# Side-chain replacements in a nanobody against TusB/DsrH

Target, the sulfur relay protein TusB/DsrH from Paraglaciecola: MILHKISTSPFTHLALQHCLQRIDEIDALLLTQDAVYAVMHQTLNSKLAELDSVFVLKEDAEARGVHVKSNHIQLISYAEFVDLSLEYEKVMSW

Starting nanobody (VHH): EVQLVESGGGVVQPGGSLRLSCAASGFAIGDARMYWYRQAAGIERELIASIYRSGTTLYVDSVKGRFTISRDNSENTMYLQMNSLRAEDTGLYYCTARILSRSPERRKSTNYWGQGTLVTVSS

Co-folded model of the target and the binder:
């Protein structure tokens, strides 16, 4: 099980799309920095719902005024991310 | 057969406490990711607390510091201790389990839901 970390916007970069093509259903996805805008992406948002665990870094969402409305996406702090990383074999940045 | 049965709901005054239980059968609770959701009338279900296989817990901000998720693997039961209850905590509370397939060809998860237990916070 891998925790996939994305930091670029899906509106300007393909990192999230490439990650979603390779990600296992049981892996986790962490959206940081501009990647938090993915919750607003019409097409990618439906693919996010298929994943076991999708996280958004709270500090980055707050800084950008992004509100997470989906019940399958969880806002987490950086400290919570560190704790959660122990549930996975590795963290992969895209 | 996987089953989840919630109990412990009831009527309580604001500021009061309740402890919900989720008795599980058909799987070992320590092998699953376990969650509590709640649903108020006319609102979508919301995730409020999670417990992972390692014992790591997460909470939404609205319940942080007031609610505590825990489990007892020997009783195969998950709990939600709810303190300092408010009227906005009124709703139907569900336990859920996400069980991961160990298939060598493809990993996948299956979600199971209990029937819910009603919590009413009213004066």
């Amino acid at each position: 099980m891998i925790l996939h970390k994305i930091s670029t916007s899906p509106f300007t970069h393909l990192a999230l799309q490439h990650c979603l093509q390779r990600i296992d259903e049981i892996d986790a996805l962490l959206l940081t920095q501009d990647a938090v805008y993915a919750v607003m992406h019409q097409t990618l948002n439906s693919k996010l719902a298929e994943l076991d665990s999708v996280f958004v870094l709270k500090e980055d969402a707050e800084a950008r005024g992004v509100h997470v409305k989906s019940n399958h996406i969880q806002l987490i702090s950086y400290a919570e991310f560190v704790d959660l990383s122990l549930e996975y074999e590795k963290v992969m940045s895209w | 057969e996987v089953q989840l049965v919630e109990s412990g709901g009831g009527v309580v005054q604001p500021g009061g406490s309740l402890r919900l239980s989720c008795a599980a059968s058909g799987f070992a609770i320590g092998d699953a990711r376990m969650y509590w959701y709640r649903q108020a009338a006319g609102i979508e279900r919301e995730l409020i607390a999670s417990i992972y296989r390692s014992g790591t817990t997460l909470y939404v901000d609205s319940v942080k510091g007031r609610f505590t998720i825990s489990r007892d693997n020997s009783e195969n039961t998950m709990y939600l201790q709810m303190n300092s209850l408010r009227a906005e905590d009124t709703g139907l509370y569900y336990c859920t389990a996400r069980i991961l397939s160990r298939s060598p060809e493809r990993r996948k998860s299956t979600n199971y839901w209990g029937q819910g237990t009603l919590v009413t916070v009213s004066s």

The modelled site combined acidic loops of the target (Asp24, Glu25 and Asp52, with the nonpolar Ile26) and a helical stretch bearing Glu80, Leu84 and Glu87. The binder's CDR3 faced the loops and its CDR2 the helix, while framework residues reached target Lys58, Asn71 and Glu80. Residues are numbered sequentially along each chain, not by an antibody scheme.

All structures were computed, and every statement about binding is a prediction drawn from them, not a measurement. Each mutant was made from and compared with the template, the best design up to that point.

## CDR1 and the acidic surface

Arg33→Ile was predicted to be strongly advantageous and became the template. The arginine had formed a salt bridge with target Asp52, whereas isoleucine only grazed target Met1 and Glu87. Meanwhile, binder Arg53 gained packing, a salt bridge and a backbone hydrogen bond with Glu87, and binder Ser54 lost one hydrogen bond to it. The benefit may therefore have been indirect, with the smaller side chain letting CDR2 settle against the helix.

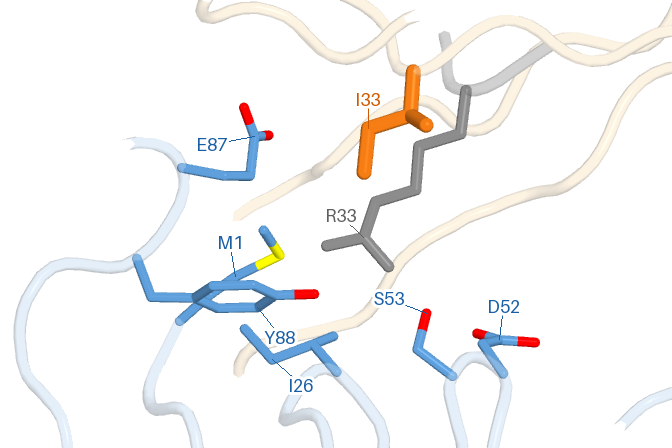
Arg33→Ile, with the old side chain in gray, the new one in orange, and target residues including Met1, Asp52 and Glu87 in blue. Only one of the repeated predictions is pictured each time, with dashes for its possible hydrogen bonds; the text goes by what most predictions agree on, which may be fewer bonds.

## CDR3 at the loops and CDR2 at the helix

The double mutant Arg98→Lys/Arg107→Lys was predicted to bind worse and was set aside. Lys98 kept the salt bridge to target Asp52 and the hydrogen bond to target Ser53, but lost arginine's packing against Asp52 and its hydrogen bond to the backbone of target Ile26. Position 107 rested on Ile26 with either side chain. The contacts pointed to position 98, although this mutant could not separate the two replacements.

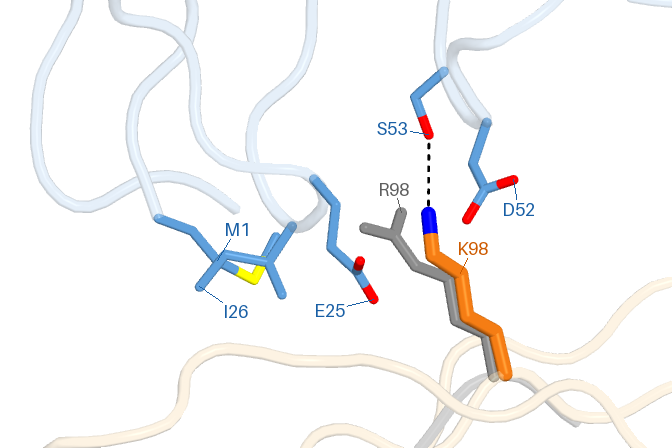
Arg98→Lys beside target Glu25, Ile26, Asp52 and Ser53.

With Tyr52→Leu in CDR2, the modelled interface deteriorated sharply. Tyrosine had lain against target Leu84 and Glu87, and the mutant could not be placed reliably on the target. Leucine is also hydrophobic, which suggests that the size or flat shape of the ring mattered.

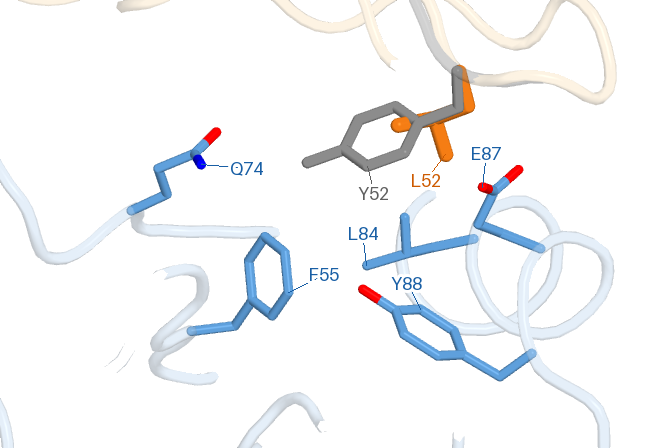
Tyr52→Leu laid onto the template's pose, with target Phe55, Leu84, Glu87 and Tyr88.

Ser101→Asp/Arg107→Lys was computed to be favorable, and both CDR3 replacements were carried forward. Ser101 had made no stable contact, and aspartate only brushed target Ile26. Lys107 retained the packing on Ile26 and added packing and a salt bridge with target Asp24. Binder Arg102 also came to rest on target Met1 and Ile26, while binder Arg98 moved its hydrogen bond from the backbone of Ile26 to that of Glu25. The new charge pair plausibly helped, but neither replacement could be credited alone.

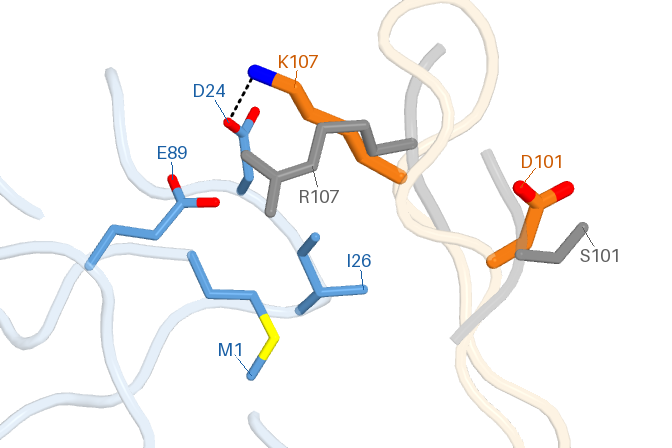
Ser101→Asp/Arg107→Lys with target Met1, Asp24, Ile26 and Glu89.

Arg98→Tyr was predicted to be severely damaging. Arginine had linked three target residues, Glu25, Asp52 and Ser53, and no dependable binding geometry emerged with tyrosine. A rigid, neutral ring probably could not supply the charge and spread of hydrogen-bond donors that this acidic patch favored.

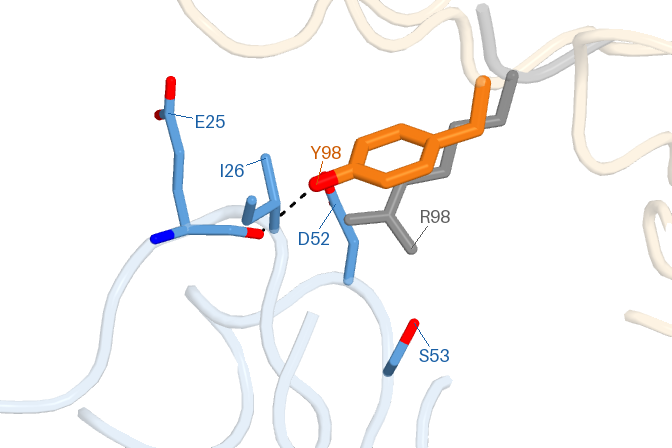
Arg98→Tyr among target Glu25, Ile26, Asp52 and Ser53.

## CDR2 along target Glu80 and Asp83

Thr56→Asp was expected to reduce affinity greatly. Threonine had packed against target Asp83 and hydrogen-bonded to its backbone, whereas the mutant's placement was uncertain. A likely reason is that aspartate removed a hydroxyl donor and brought a negative charge up to an acidic residue.

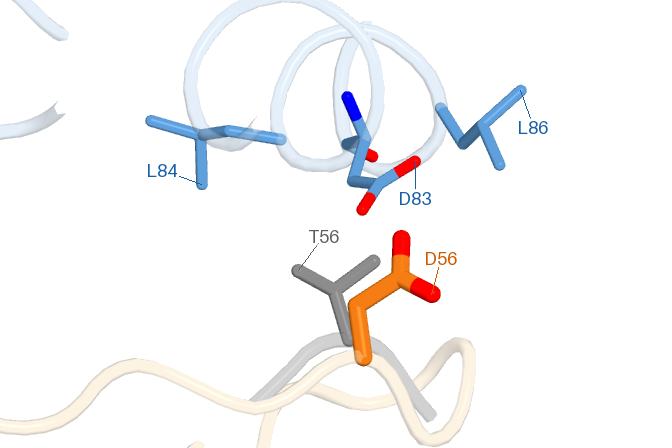
Thr56→Asp superimposed on the template's pose, near target Asp83, Leu84 and Leu86.

Leu58→Gln was computed to be unfavorable. Leucine had packed against target Ile76 and Glu80. In a shifted pose, glutamine lay against target Ala79 and Glu80 and hydrogen-bonded to Asp83. Binder Ile33, Tyr35 and Tyr52 gained packing, but framework Glu44 and Arg45 lost their hydrogen bonds to target Asn71, and binder Ser54 left target Leu86. The new contacts apparently did not make up for those held in place by the nonpolar side chain.

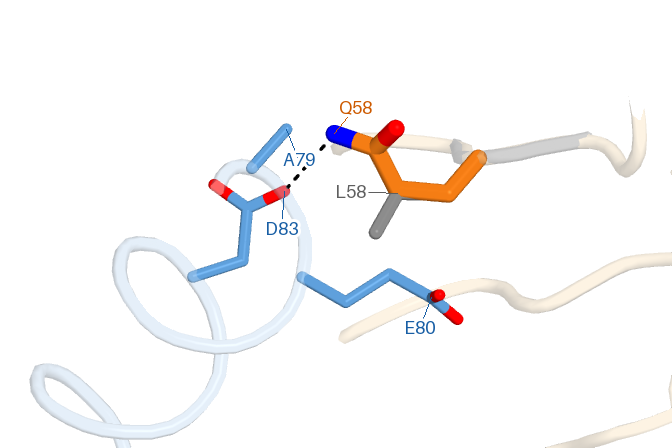
Leu58→Gln with target Ala79, Glu80 and Asp83, the earlier binder laid onto the mutant's pose.

## CDR3 around target Glu25 and Ile26

The Lys108→Asp mutant was predicted to bind worse. Lysine had only skimmed target Glu25 and Ile26, while aspartate pressed against Glu25. Repulsion between the two carboxylates was the probable cost.

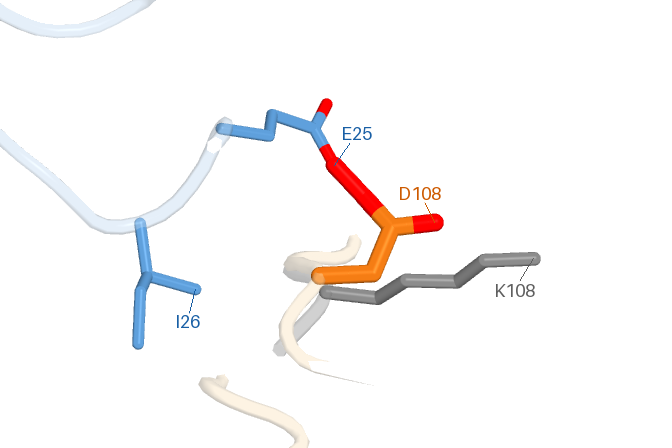
Lys108→Asp next to target Glu25 and Ile26.

The modelled interface improved with Leu100→Phe, which entered the template. Both side chains packed against target Met1 and Ile26, but the larger ring may have covered this nonpolar patch more fully. Binder Lys108 also gained packing on target Glu25. The improvement came even though binder Arg102 withdrew from Met1 and Ile26 and binder Arg53 lost a hydrogen bond to the backbone of target Glu87.

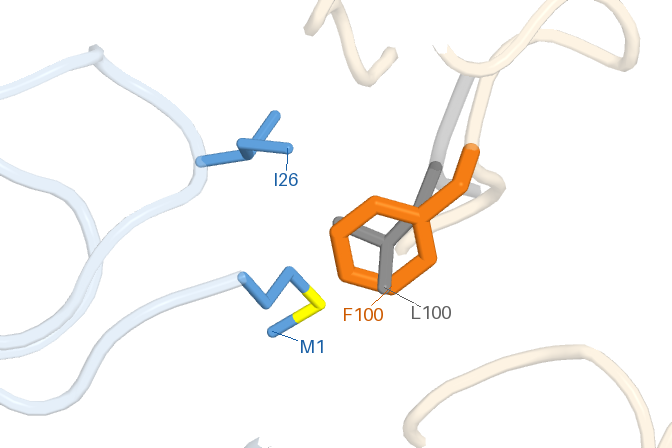
Leu100→Phe against target Met1 and Ile26.

## The surfaces at target Leu84 and Asp52

Tyr52→Asn was computed to be highly unfavorable. The ring's packing on target Leu84 and Glu87 gave way to a complex with no well-defined arrangement. Small, polar asparagine presumably lacked the broad surface needed here, as leucine had.

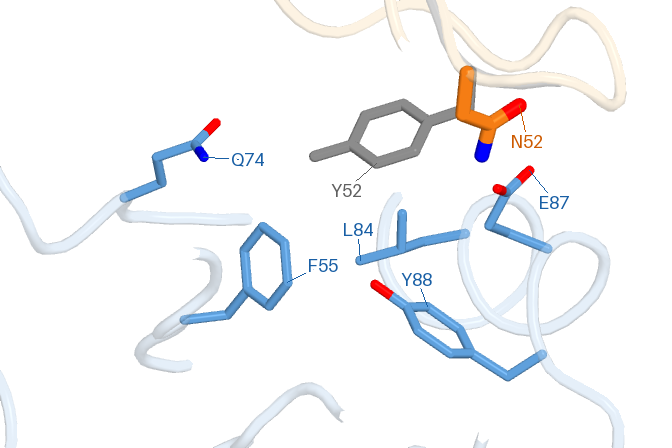
Tyr52→Asn placed in the template's pose, beside target Phe55, Leu84, Glu87 and Tyr88.

Ser109→Lys in CDR3 was predicted to bind far worse. Serine had made only glancing contact with target Glu25, Ile26 and Asp52. Lysine hydrogen-bonded to the Glu25 backbone and formed packing and a salt bridge with Asp52. However, binder Arg98 lost its own bond to that backbone, binder Asn111 its bond to Asp52, and binder Lys108 its packing on Glu25. The long side chain seems to have competed for partners that its neighbors already served.

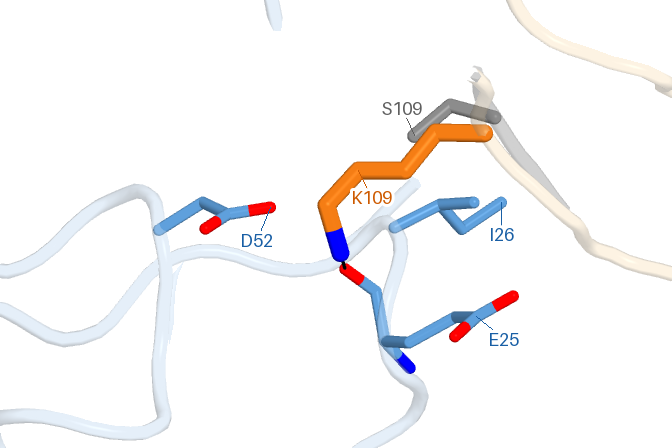
Ser109→Lys facing target Glu25, Ile26 and Asp52.

Arg98→Lys, now made alone, was expected to reduce affinity. Lysine preserved the contacts with target Asp52 and Ser53 but not the hydrogen bond to the backbone of target Glu25. Elsewhere in the binder, Ile33 and Leu58 gained packing while Leu47 and Lys108 lost some. Both Lys98 mutants thus lacked a bond to the target backbone, suggesting that a single amino group could not span as many partners as arginine's guanidinium.

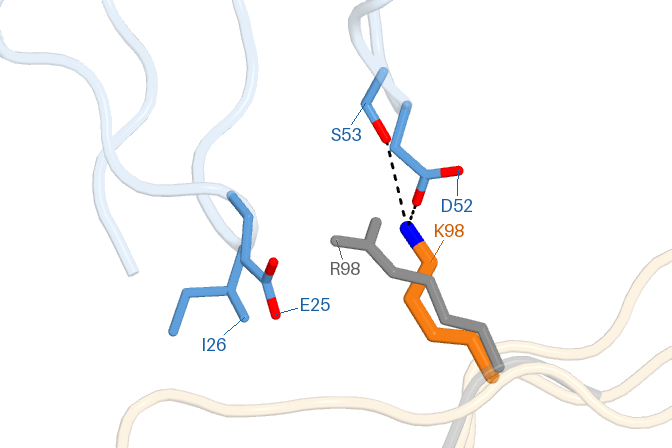
Arg98→Lys with target Glu25, Ile26, Asp52 and Ser53.

With Arg98→His, the modelled interface deteriorated markedly. Histidine packed against and hydrogen-bonded to target Asp52, but lacked arginine's salt bridge and its bonds to target Glu25 and Ser53. The pose shifted, and binder Glu44, Ser54 and Lys107 lost contacts with target Asn71, Leu86 and Asp24, respectively. The milder penalty for lysine than for histidine or tyrosine implied that length and positive charge both counted.

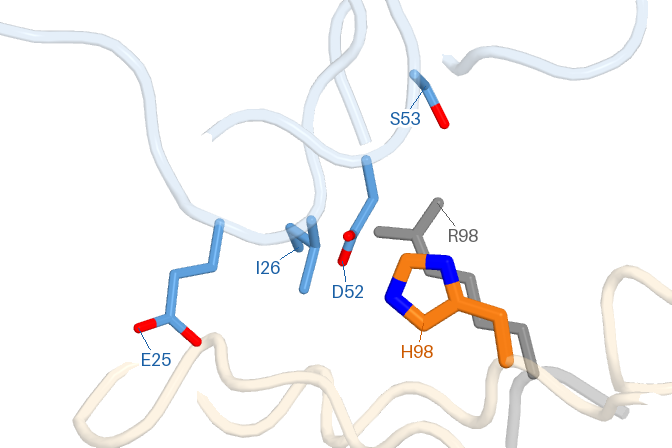
Arg98→His near target Glu25, Ile26, Asp52 and Ser53.

Tyr52→Lys was predicted to be very damaging. Where tyrosine had rested on target Leu84 and Glu87, lysine yielded no trustworthy model of the complex. A charge complementary to Glu87 appeared to be no substitute for the ring.

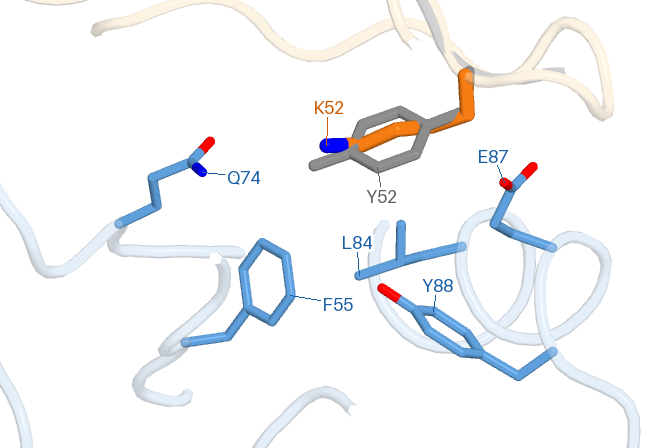
Tyr52→Lys overlaid on the template's pose, with target Phe55, Leu84, Glu87 and Tyr88.

## Contacts around target Glu87 and Asp52

Ser54→Thr in CDR2 was predicted to be tolerated, with essentially no change, and the template was retained. Threonine kept the packing on target Leu86 and the backbone hydrogen bond to target Glu87, and added packing against Glu87. A bond made through the backbone would be expected to survive so modest a change of side chain.

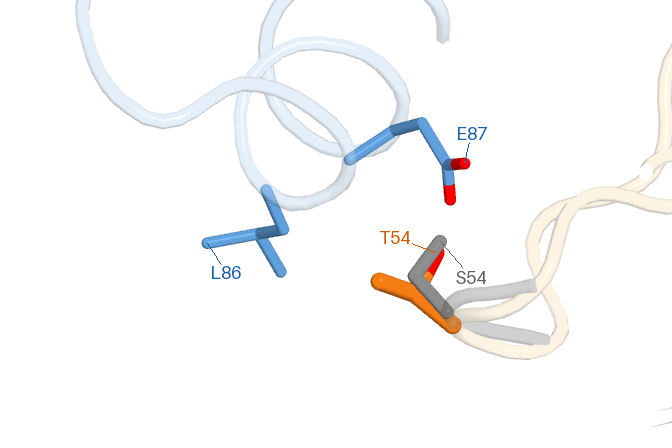
Ser54→Thr alongside target Leu86 and Glu87.

Asn111→Lys in CDR3 was computed to be about neutral and was not adopted. A hydrogen bond to target Asp52 became a salt bridge. Because binder Arg98 already paired with that carboxylate, a second positive charge may have had little to add.

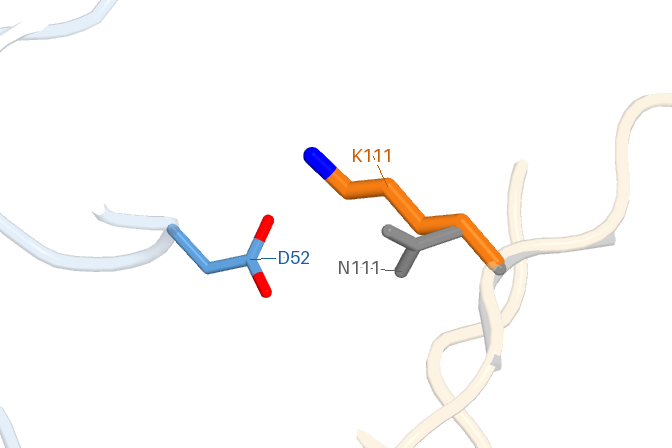
Asn111→Lys opposite target Asp52.

Tyr52→Val/Ser54→Arg was expected to reduce affinity substantially. The original residues had together contacted target Leu84, Leu86 and Glu87, and the mutant had no reliable docked position. Loss of the ring would fit the other position 52 mutants, although a contribution from the bulky arginine could not be excluded.

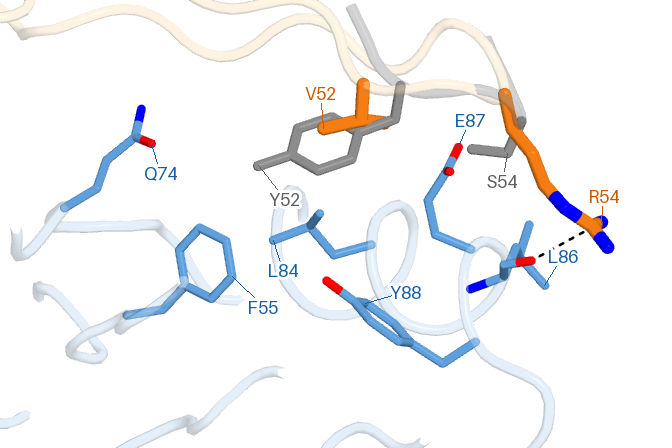
Tyr52→Val/Ser54→Arg with target residues including Leu84, Leu86 and Glu87.

## The whole interface

The best design carried Arg33→Ile/Leu100→Phe/Ser101→Asp/Arg107→Lys. Its interface was modelled with confidence, and it was predicted to bind far better than the starting nanobody.

Its sequence: EVQLVESGGGVVQPGGSLRLSCAASGFAIGDAIMYWYRQAAGIERELIASIYRSGTTLYVDSVKGRFTISRDNSENTMYLQMNSLRAEDTGLYYCTARIFDRSPERKKSTNYWGQGTLVTVSS

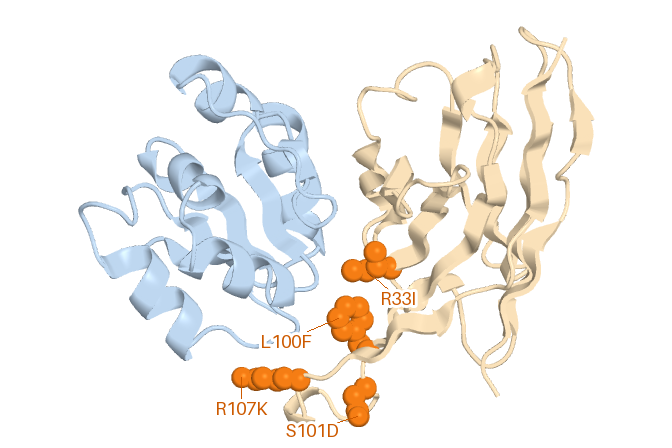
The final complex, with the target in pale blue, the binder in pale orange and side chains that differ from the start as orange spheres.

At the target's loops, the predictions favored arginine at binder position 98, joining target Asp52, Ser53 and the Glu25 backbone, and phenylalanine over leucine at 100, covering target Met1 and Ile26. Binder Lys107, favored together with Asp101, paired with target Asp24, and binder Lys108 with target Glu25. At binder position 33, isoleucine was much preferred to arginine.

Along the helix, the predictions favored a binder with tyrosine's ring at 52, a small residue at 54, threonine at 56 and nonpolar leucine at 58, with its Arg53 engaging target Glu87. They argued against removing that ring, placing acidic side chains at 56 or 108 beside target carboxylates, or crowding position 109 with lysine. Although the site was acidic, added positive charge was not in itself predicted to help, particularly where it displaced existing packing or hydrogen bonds.